Q: The target is restriction endonuclease subunit S from Planktothrix, possibly just one domain of it: MSIPPEIEALIEQINRELDEIEELATEGLTIANRFLVLFENNPIFLQISYFFNSVLLYVDKARRDTQNAREQLSQDISPLIISVVIQEVGEYLSTLKGEVSEAKSRTLTYRNRLENLQ

The starting design is a 67-residue minibinder: MTKEEIRNMTPEEIFEAVRSHLSPEQLELFDYIFPDEDGREAFRFERRFAGDAFVSVVAEILRRARQ

This is the structural model for those sequences.
Amino acid sequence: MSIPPEIEALIEQINRELDEIEELATEGLTIANRFLVLFENNPIFLQISYFFNSVLLYVDKARRDTQNAREQLSQDISPLIISVVIQEVGEYLSTLKGEVSEAKSRTLTYRNRLENLQ
Amino acid sequence: MTKEEIRNMTPEEIFEAVRSHLSPEQLELFDYIFPDEDGREAFRFERRFAGDAFVSVVAEILRRARQ
């Protein structure tokens, strides 16, 4: 079966935000690593670097979870249950999008705070 | 503090333990980046998604802070 357009749109929104998070976290990590060199491995900048690394791990996990949801809908699904499966996948992806949006907000906040120290 | 002790702490307890080991200058910077509830949420996020690697980093931070 083909994936419903509203599910495709949700997947695209999630993937777009994950790309943004990855960019923000990579920028934050670059700044934090420079500060680690400048401040002789000050433990506060180690903590900040680790936060952004944790965010990047989350991005990888969320990308895989999104792809698994797409693959679930690409299988042959009984006509008797297809509407229930689509609804369950849609609800799962909506929940995931909320988590991704929260992670983006946190990552942006901490990248901006770190950037302002420069 | 040992990794085993850290492993048995909540993210909130870890957050306070890190803060309590910082010098006044370090603490001012820490609180700017990780203020109050926002900072606790960051530690909850890190514990959830990095698990034991997070414990190891905390142990190293606490070791360095005791300078």
């Amino acid at each position: 079966m083909s994936i419903p357009p509203e599910i495709e749109a949700l997947i695209e929104q999630i993937n777009r935000e994950l790309d943004e998070i990855e960019e923000l976290a990579t920028e934050g990590l670059t700044i934090a690593n420079r500060f680690l060199v400048l401040f002789e491995n000050n433990p506060i900048f180690l903590q900040i670097s680790y936060f952004f690394n944790s965010v990047l791990l989350y991005v990888d996990k969320a990308r895989r979870d999104t792809q698994n949801a797409r693959e679930q809908l690409s299988q042959d699904i009984s006509p008797l249950i297809i509407s229930v499966v689509i609804q369950e996948v849609g609800e799962y992806l909506s929940t995931l999008k909320g988590e991704v949006s929260e992670a983006k907000s946190r990552t942006l906040t901490y990248r901006n705070r770190l950037e302002n120290l420069q | 503090m040992t990794k085993e002790e850290i492993r048995n702490m909540t993210p909130e307890e870890i957050f306070e333990a890190v803060r309590s080991h910082l010098s006044p200058e370090q603490l001012e910077l820490f609180d700017y980046i990780f203020p109050d509830e926002d900072g606790r949420e960051a530690f909850r996020f890190e514990r959830r998604f990095a698990g034991d690697a997070f414990v190891s980093v905390v142990a190293e931070i606490l070791r360095r802070a005791r300078q």

Where do they meet?

A: Binder helix 3 lies against target I44, R113 and L117. Helix 4 runs across Q47, F51, Y58 and Y110, and helix 5 covers P43, L46 and Y50. All structures and binding effects here come from computation, not measurement. Each mutant is compared with the reference, the best design so far.

Q: How does predicted affinity change with Q26M and Y32N in binder helix 3?

A: It falls. Residue 26 shifts from target I44 to N42 and P43, while asparagine hardly reaches target R113 and L117, which the tyrosine lay against. Either change could be responsible.

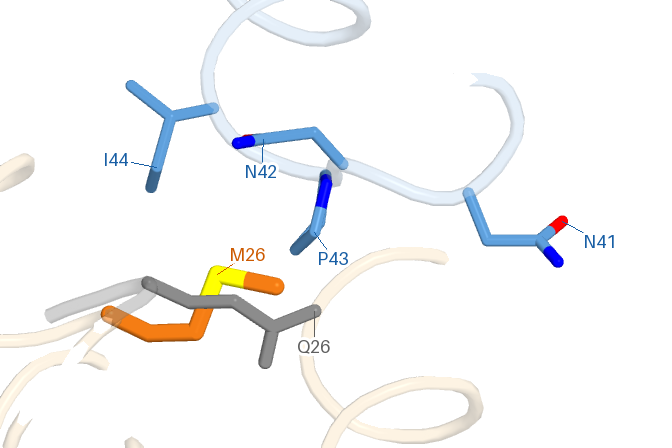
Q26M near target N41 to I44, with the old side chain gray, the new one orange and target residues blue. The close-ups each come from a single predicted structure, whose polar contacts are dashed; the discussion ignores those that don't recur across predictions.

Q: True or false: F43E with F45W, in helix 4, would outperform the reference.

A: False, it is predicted to do far worse. F43 touched target Q47, and F45 touched target S54, V55 and Y58. The mutant cannot be placed reliably, so its contacts are unknown.

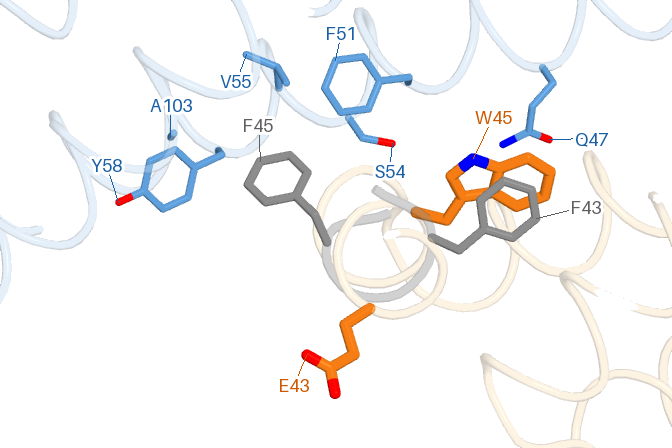
F43E and F45W laid onto the reference pose, near target Q47, F51 and Y58.

Q: What's F45W alone likely to do to binding?

A: Likely nothing. Tryptophan keeps target V55 and trades S54 and Y58 for F51, A103 and R106. Since this larger ring is tolerated, the previous loss probably involves F43E.

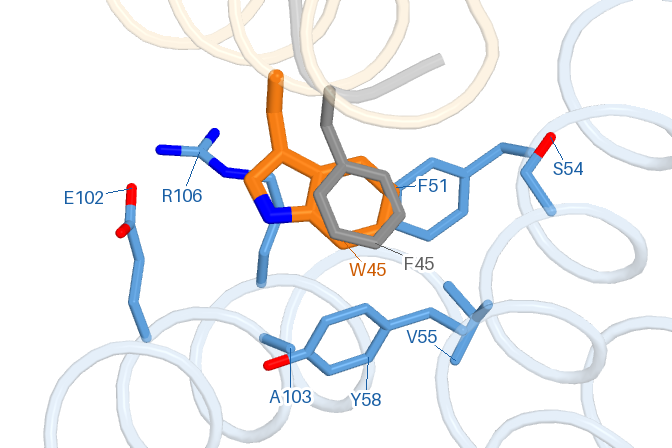
F45W among target F51, V55, Y58 and R106.

Q: Would E46Q in helix 4 with R64S in helix 5 make a stronger or weaker candidate?

A: Neither; the prediction is about level. Glutamine keeps glutamate's hydrogen bond to target Q47 and adds one to the F51 backbone. Serine gives up arginine's contacts with target N41 and P43, so a gain and a loss may cancel.

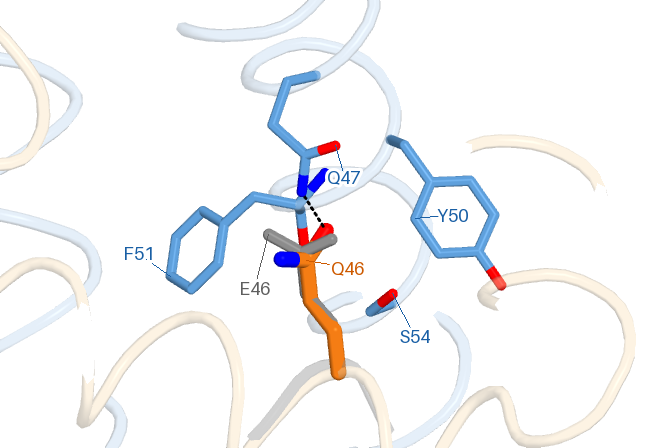
E46Q beside target Q47, Y50, F51 and S54.

Q: Does E46Q with R64A show enhanced affinity?

A: Yes, greatly enhanced in the model, and this becomes the reference. Q46 still bonds to target Q47, and alanine nestles against target N41 and P43. Only residue 64 differs from the previous mutant, so alanine beats serine here, perhaps because it is nonpolar and favors a helix. The share due to E46Q is unknown.

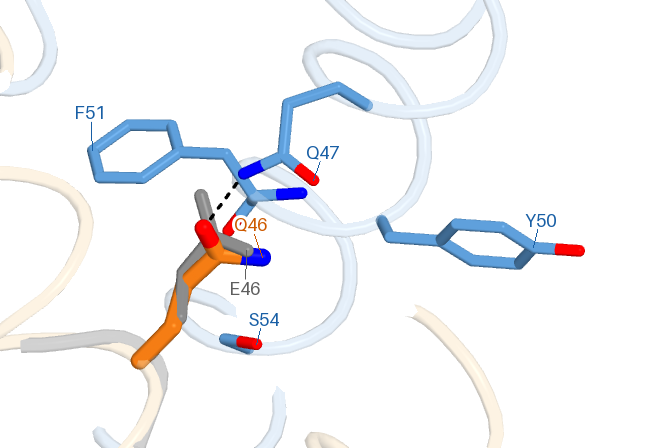
E46Q with target Q47, Y50, F51 and S54.

Q: What happens to predicted affinity with D38W in helix 4?

A: It drops. Tryptophan spreads over target S105, R106, T109 and Y110, but aspartate's salt bridge to R113 goes, as do binder I33's contacts with that arginine. The bulk seems a poor substitute for polar pairing.

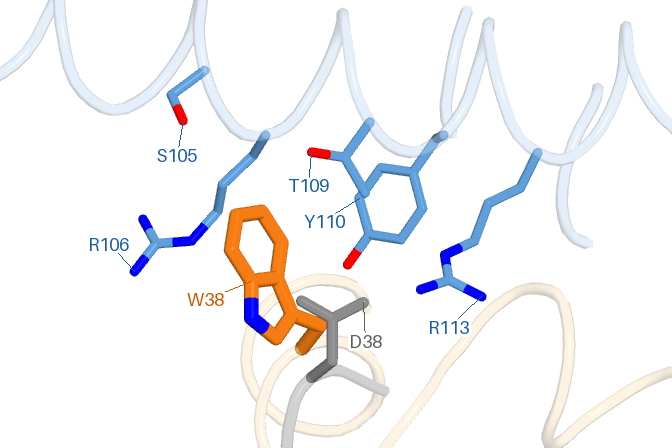
D38W near target R106, T109, Y110 and R113.

Q: True or false: I33T in helix 3 with F43L would beat the reference.

A: False, it is expected to underperform. Threonine loses isoleucine's side-chain contacts with target I48, R113 and L114, and leucine only grazes target Q47. Both thin the packing, so neither can be singled out.

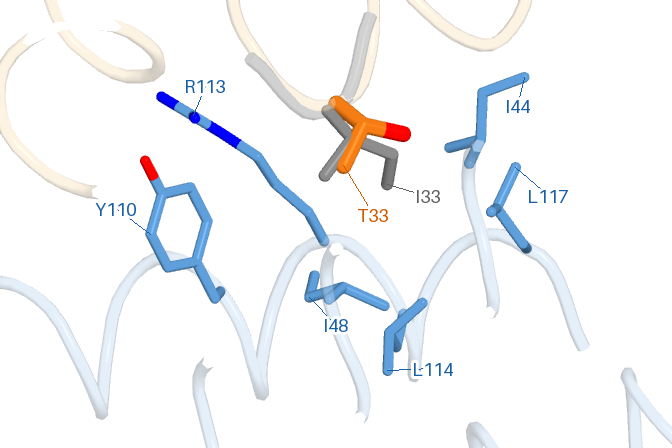
I33T facing target I44, I48, R113 and L114.

Q: What are Q26V and, in helix 5, I61F likely to do?

A: Likely diminish binding sharply. Q26 met target P43 and I44, while I61 met target P43 and Q47. No trustworthy arrangement emerges for the mutant, leaving the cause open.

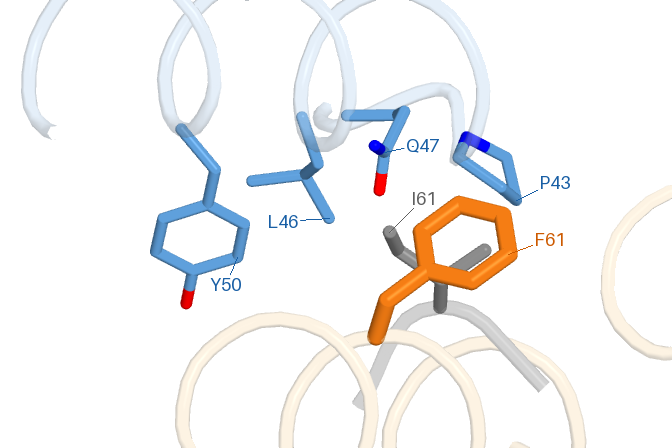
I61F near target P43, L46, Q47 and Y50.

Q: Is Q26F alone a stronger or weaker candidate?

A: Much weaker, the prediction suggests. The ring touches target P43 and I44 just as glutamine did, though binder I33 loses its packing against target R113. These contacts do not explain so large a drop.

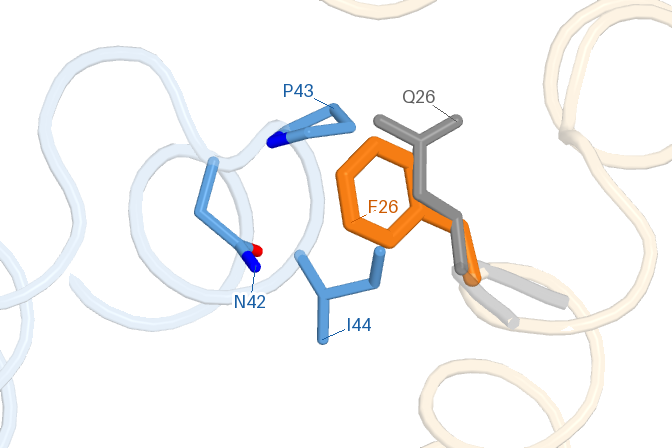
Q26F beside target N42, P43 and I44.

Q: Does A65P, in helix 5, enhance affinity?

A: No, predicted affinity is greatly diminished. Alanine rested against target P43, whereas proline makes no lasting contact, and binder E60 loses its hydrogen bond to target Y50. Proline lacks a backbone NH and may distort the helix end.

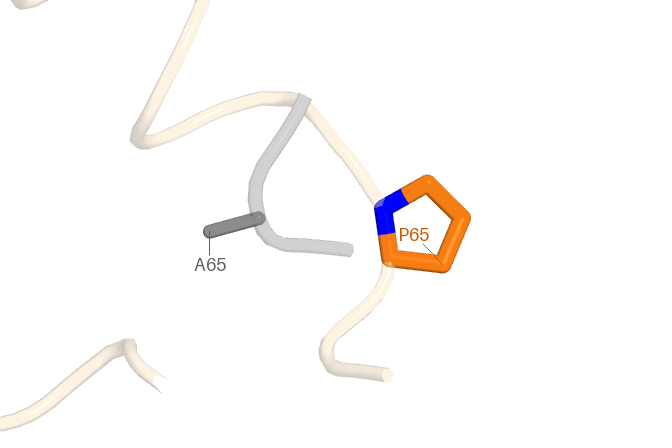
A65P with the old binder laid onto the new pose, and no target residue near enough to draw.

Q: Describe the effect of L22M, in a loop, with L29Q in helix 3.

A: Predicted affinity falls. Methionine keeps target P43 and adds I44, but glutamine retains only I44 of leucine's partners, losing target F45 and L117. A polar group in that greasy patch is a plausible cause, though it isn't isolated.

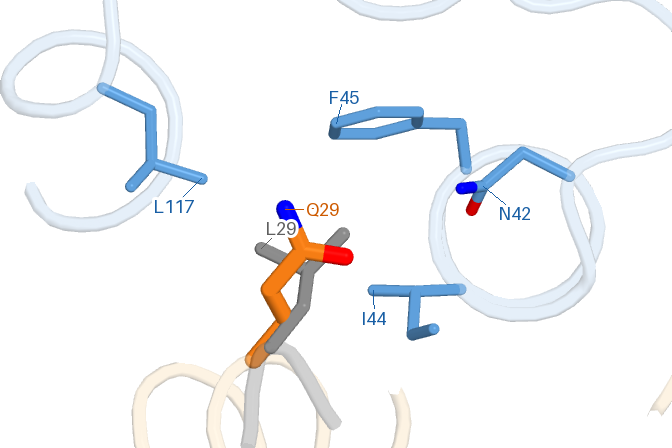
L29Q facing target I44, F45 and L117.

Q: True or false: I33L with I61V would outperform the reference.

A: True, by the prediction, and both carry forward. Leucine exchanges target I44 and L114 for L117 while holding I48 and R113. The smaller valine still reaches target P43 and Q47. These hydrophobic swaps may refine the fit, but the credit can't be divided.

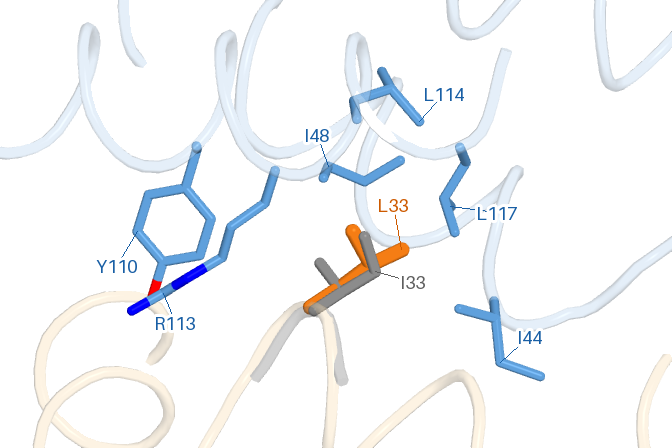
I33L among target I48, R113, L114 and L117.

Q: What's F45L with A65Y likely to do?

A: Likely weaken binding a great deal. Leucine leaves target S54, V55 and Y58 and touches only R106, while tyrosine keeps alanine's contact with target P43. Losing the ring at 45 may matter, as may the bulk at 65.

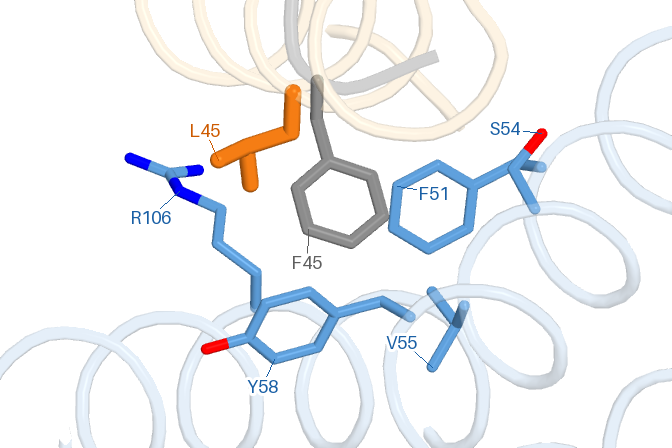
F45L near target S54, V55, Y58 and R106.

Q: Would F34Q, in the loop after helix 3, be stronger or weaker?

A: Weaker, going by the model. Glutamine stays against target I48 and Y110 but loses Q47, and binder L33 slips off I48. An amide presumably covers this largely nonpolar spot less well than a ring.

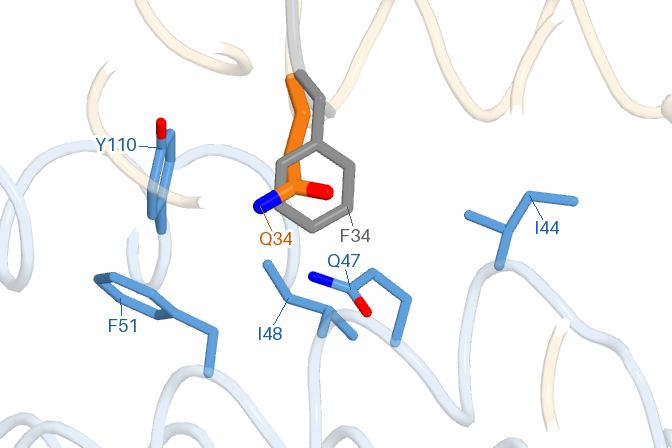
F34Q among target Q47, I48 and Y110.

Q: Does D38S show enhanced affinity?

A: No, the computed affinity is comparable, so D38 stays. The salt bridges to target R106 and R113 vanish, but serine hydrogen-bonds to Y110 and R113, and binder E41 pairs with R106. Taken with D38W, this suggests that being small and polar matters more than being charged.

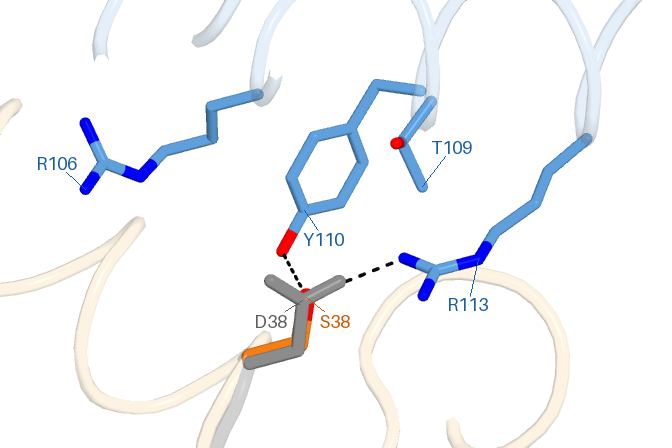
D38S beside target R106, Y110 and R113.

Q: How does predicted affinity respond to F30N with Y32F, both in helix 3?

A: It falls steeply. Asparagine still touches target I44, though with less nonpolar surface to offer. Phenylalanine keeps target L117 but loses tyrosine's packing and hydrogen bond with R113. Either could contribute.

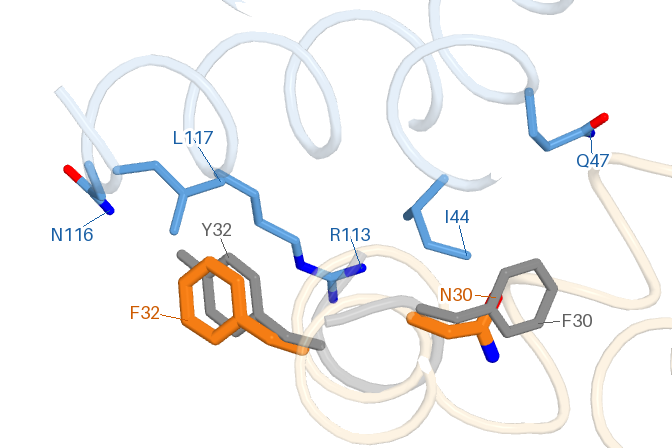
F30N and Y32F near target I44, R113 and L117.

Q: True or false: V57S, in helix 5, would outperform the reference.

A: True, it is predicted to bind better and becomes the reference. Serine touches target Y50 as valine did, while binder V61 gains target L46 and Y50. A smaller side chain may let the helix settle differently, but other contacts with Y50 are lost, so the explanation is uncertain.

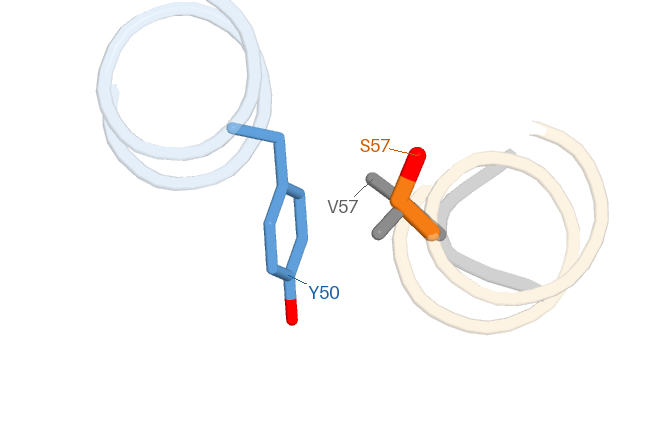
V57S against target Y50.

Q: What are F43H and Q46D likely to do?

A: Likely reduce binding greatly. Histidine replaces phenylalanine's packing against target Q47 with a hydrogen bond. Aspartate, shorter than glutamine, keeps target F51 but loses S54 and the bond to Q47. The new bond apparently doesn't compensate, though the two effects can't be separated.

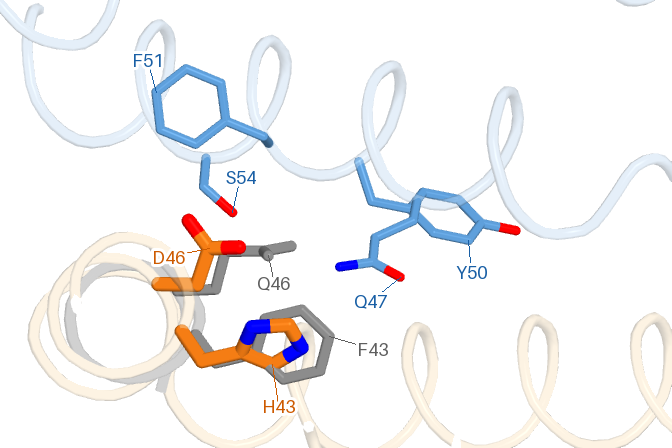
F43H and Q46D around target Q47, F51 and S54.

Q: Would F34R make a stronger or weaker candidate?

A: Weaker, as modelled. Arginine keeps target I48 and Y110 and hydrogen-bonds to Q47, but target R113 loses its backbone hydrogen bond with binder L33 and its salt bridge with binder D38. As with glutamine, a polar chain seems a poor replacement for the ring.

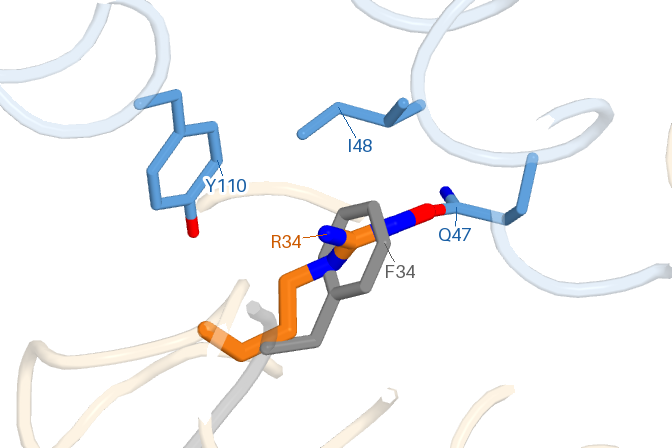
F34R beside target Q47, I48 and Y110.

Q: Which design is best overall?

A: The one carrying I33L, E46Q, V57S, I61V and R64A. It is predicted to bind far better than the start, with a confidently modelled interface: MTKEEIRNMTPEEIFEAVRSHLSPEQLELFDYLFPDEDGREAFRFQRRFAGDAFVSSVAEVLRAARQ

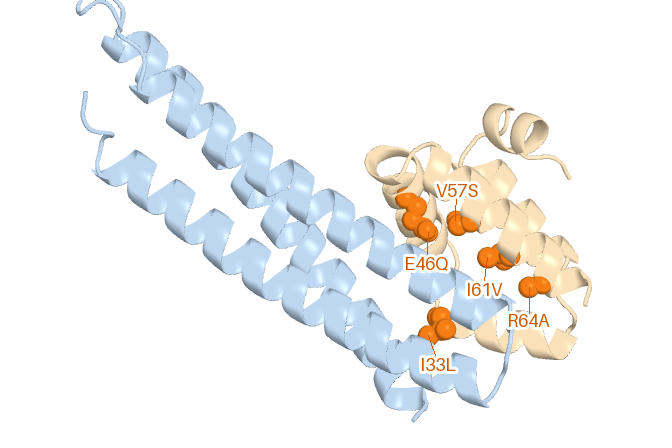
The final complex, target pale blue and binder pale orange, with changed side chains as orange spheres.

Q: What does this target want from a binder?

A: The predictions favor hydrophobic binder residues at 29 and 33 and phenylalanine at 34, covering target I44, F45, I48, Y110 and L117. They favor a large aromatic at 45 near target V55, a small polar residue at 38 beside target Y110 and R113, and a side chain at 46 long enough to hydrogen-bond to target Q47. Along helix 5, facing target P43 and Y50, the preferred set is compact: S57, V61, A64 and A65.

They also favor keeping binder Q26, F30, Y32 and F43, although the last three change only in double mutants. They argue against phenylalanine at 26, glutamine or arginine at 34, tryptophan at 38 and proline at 65.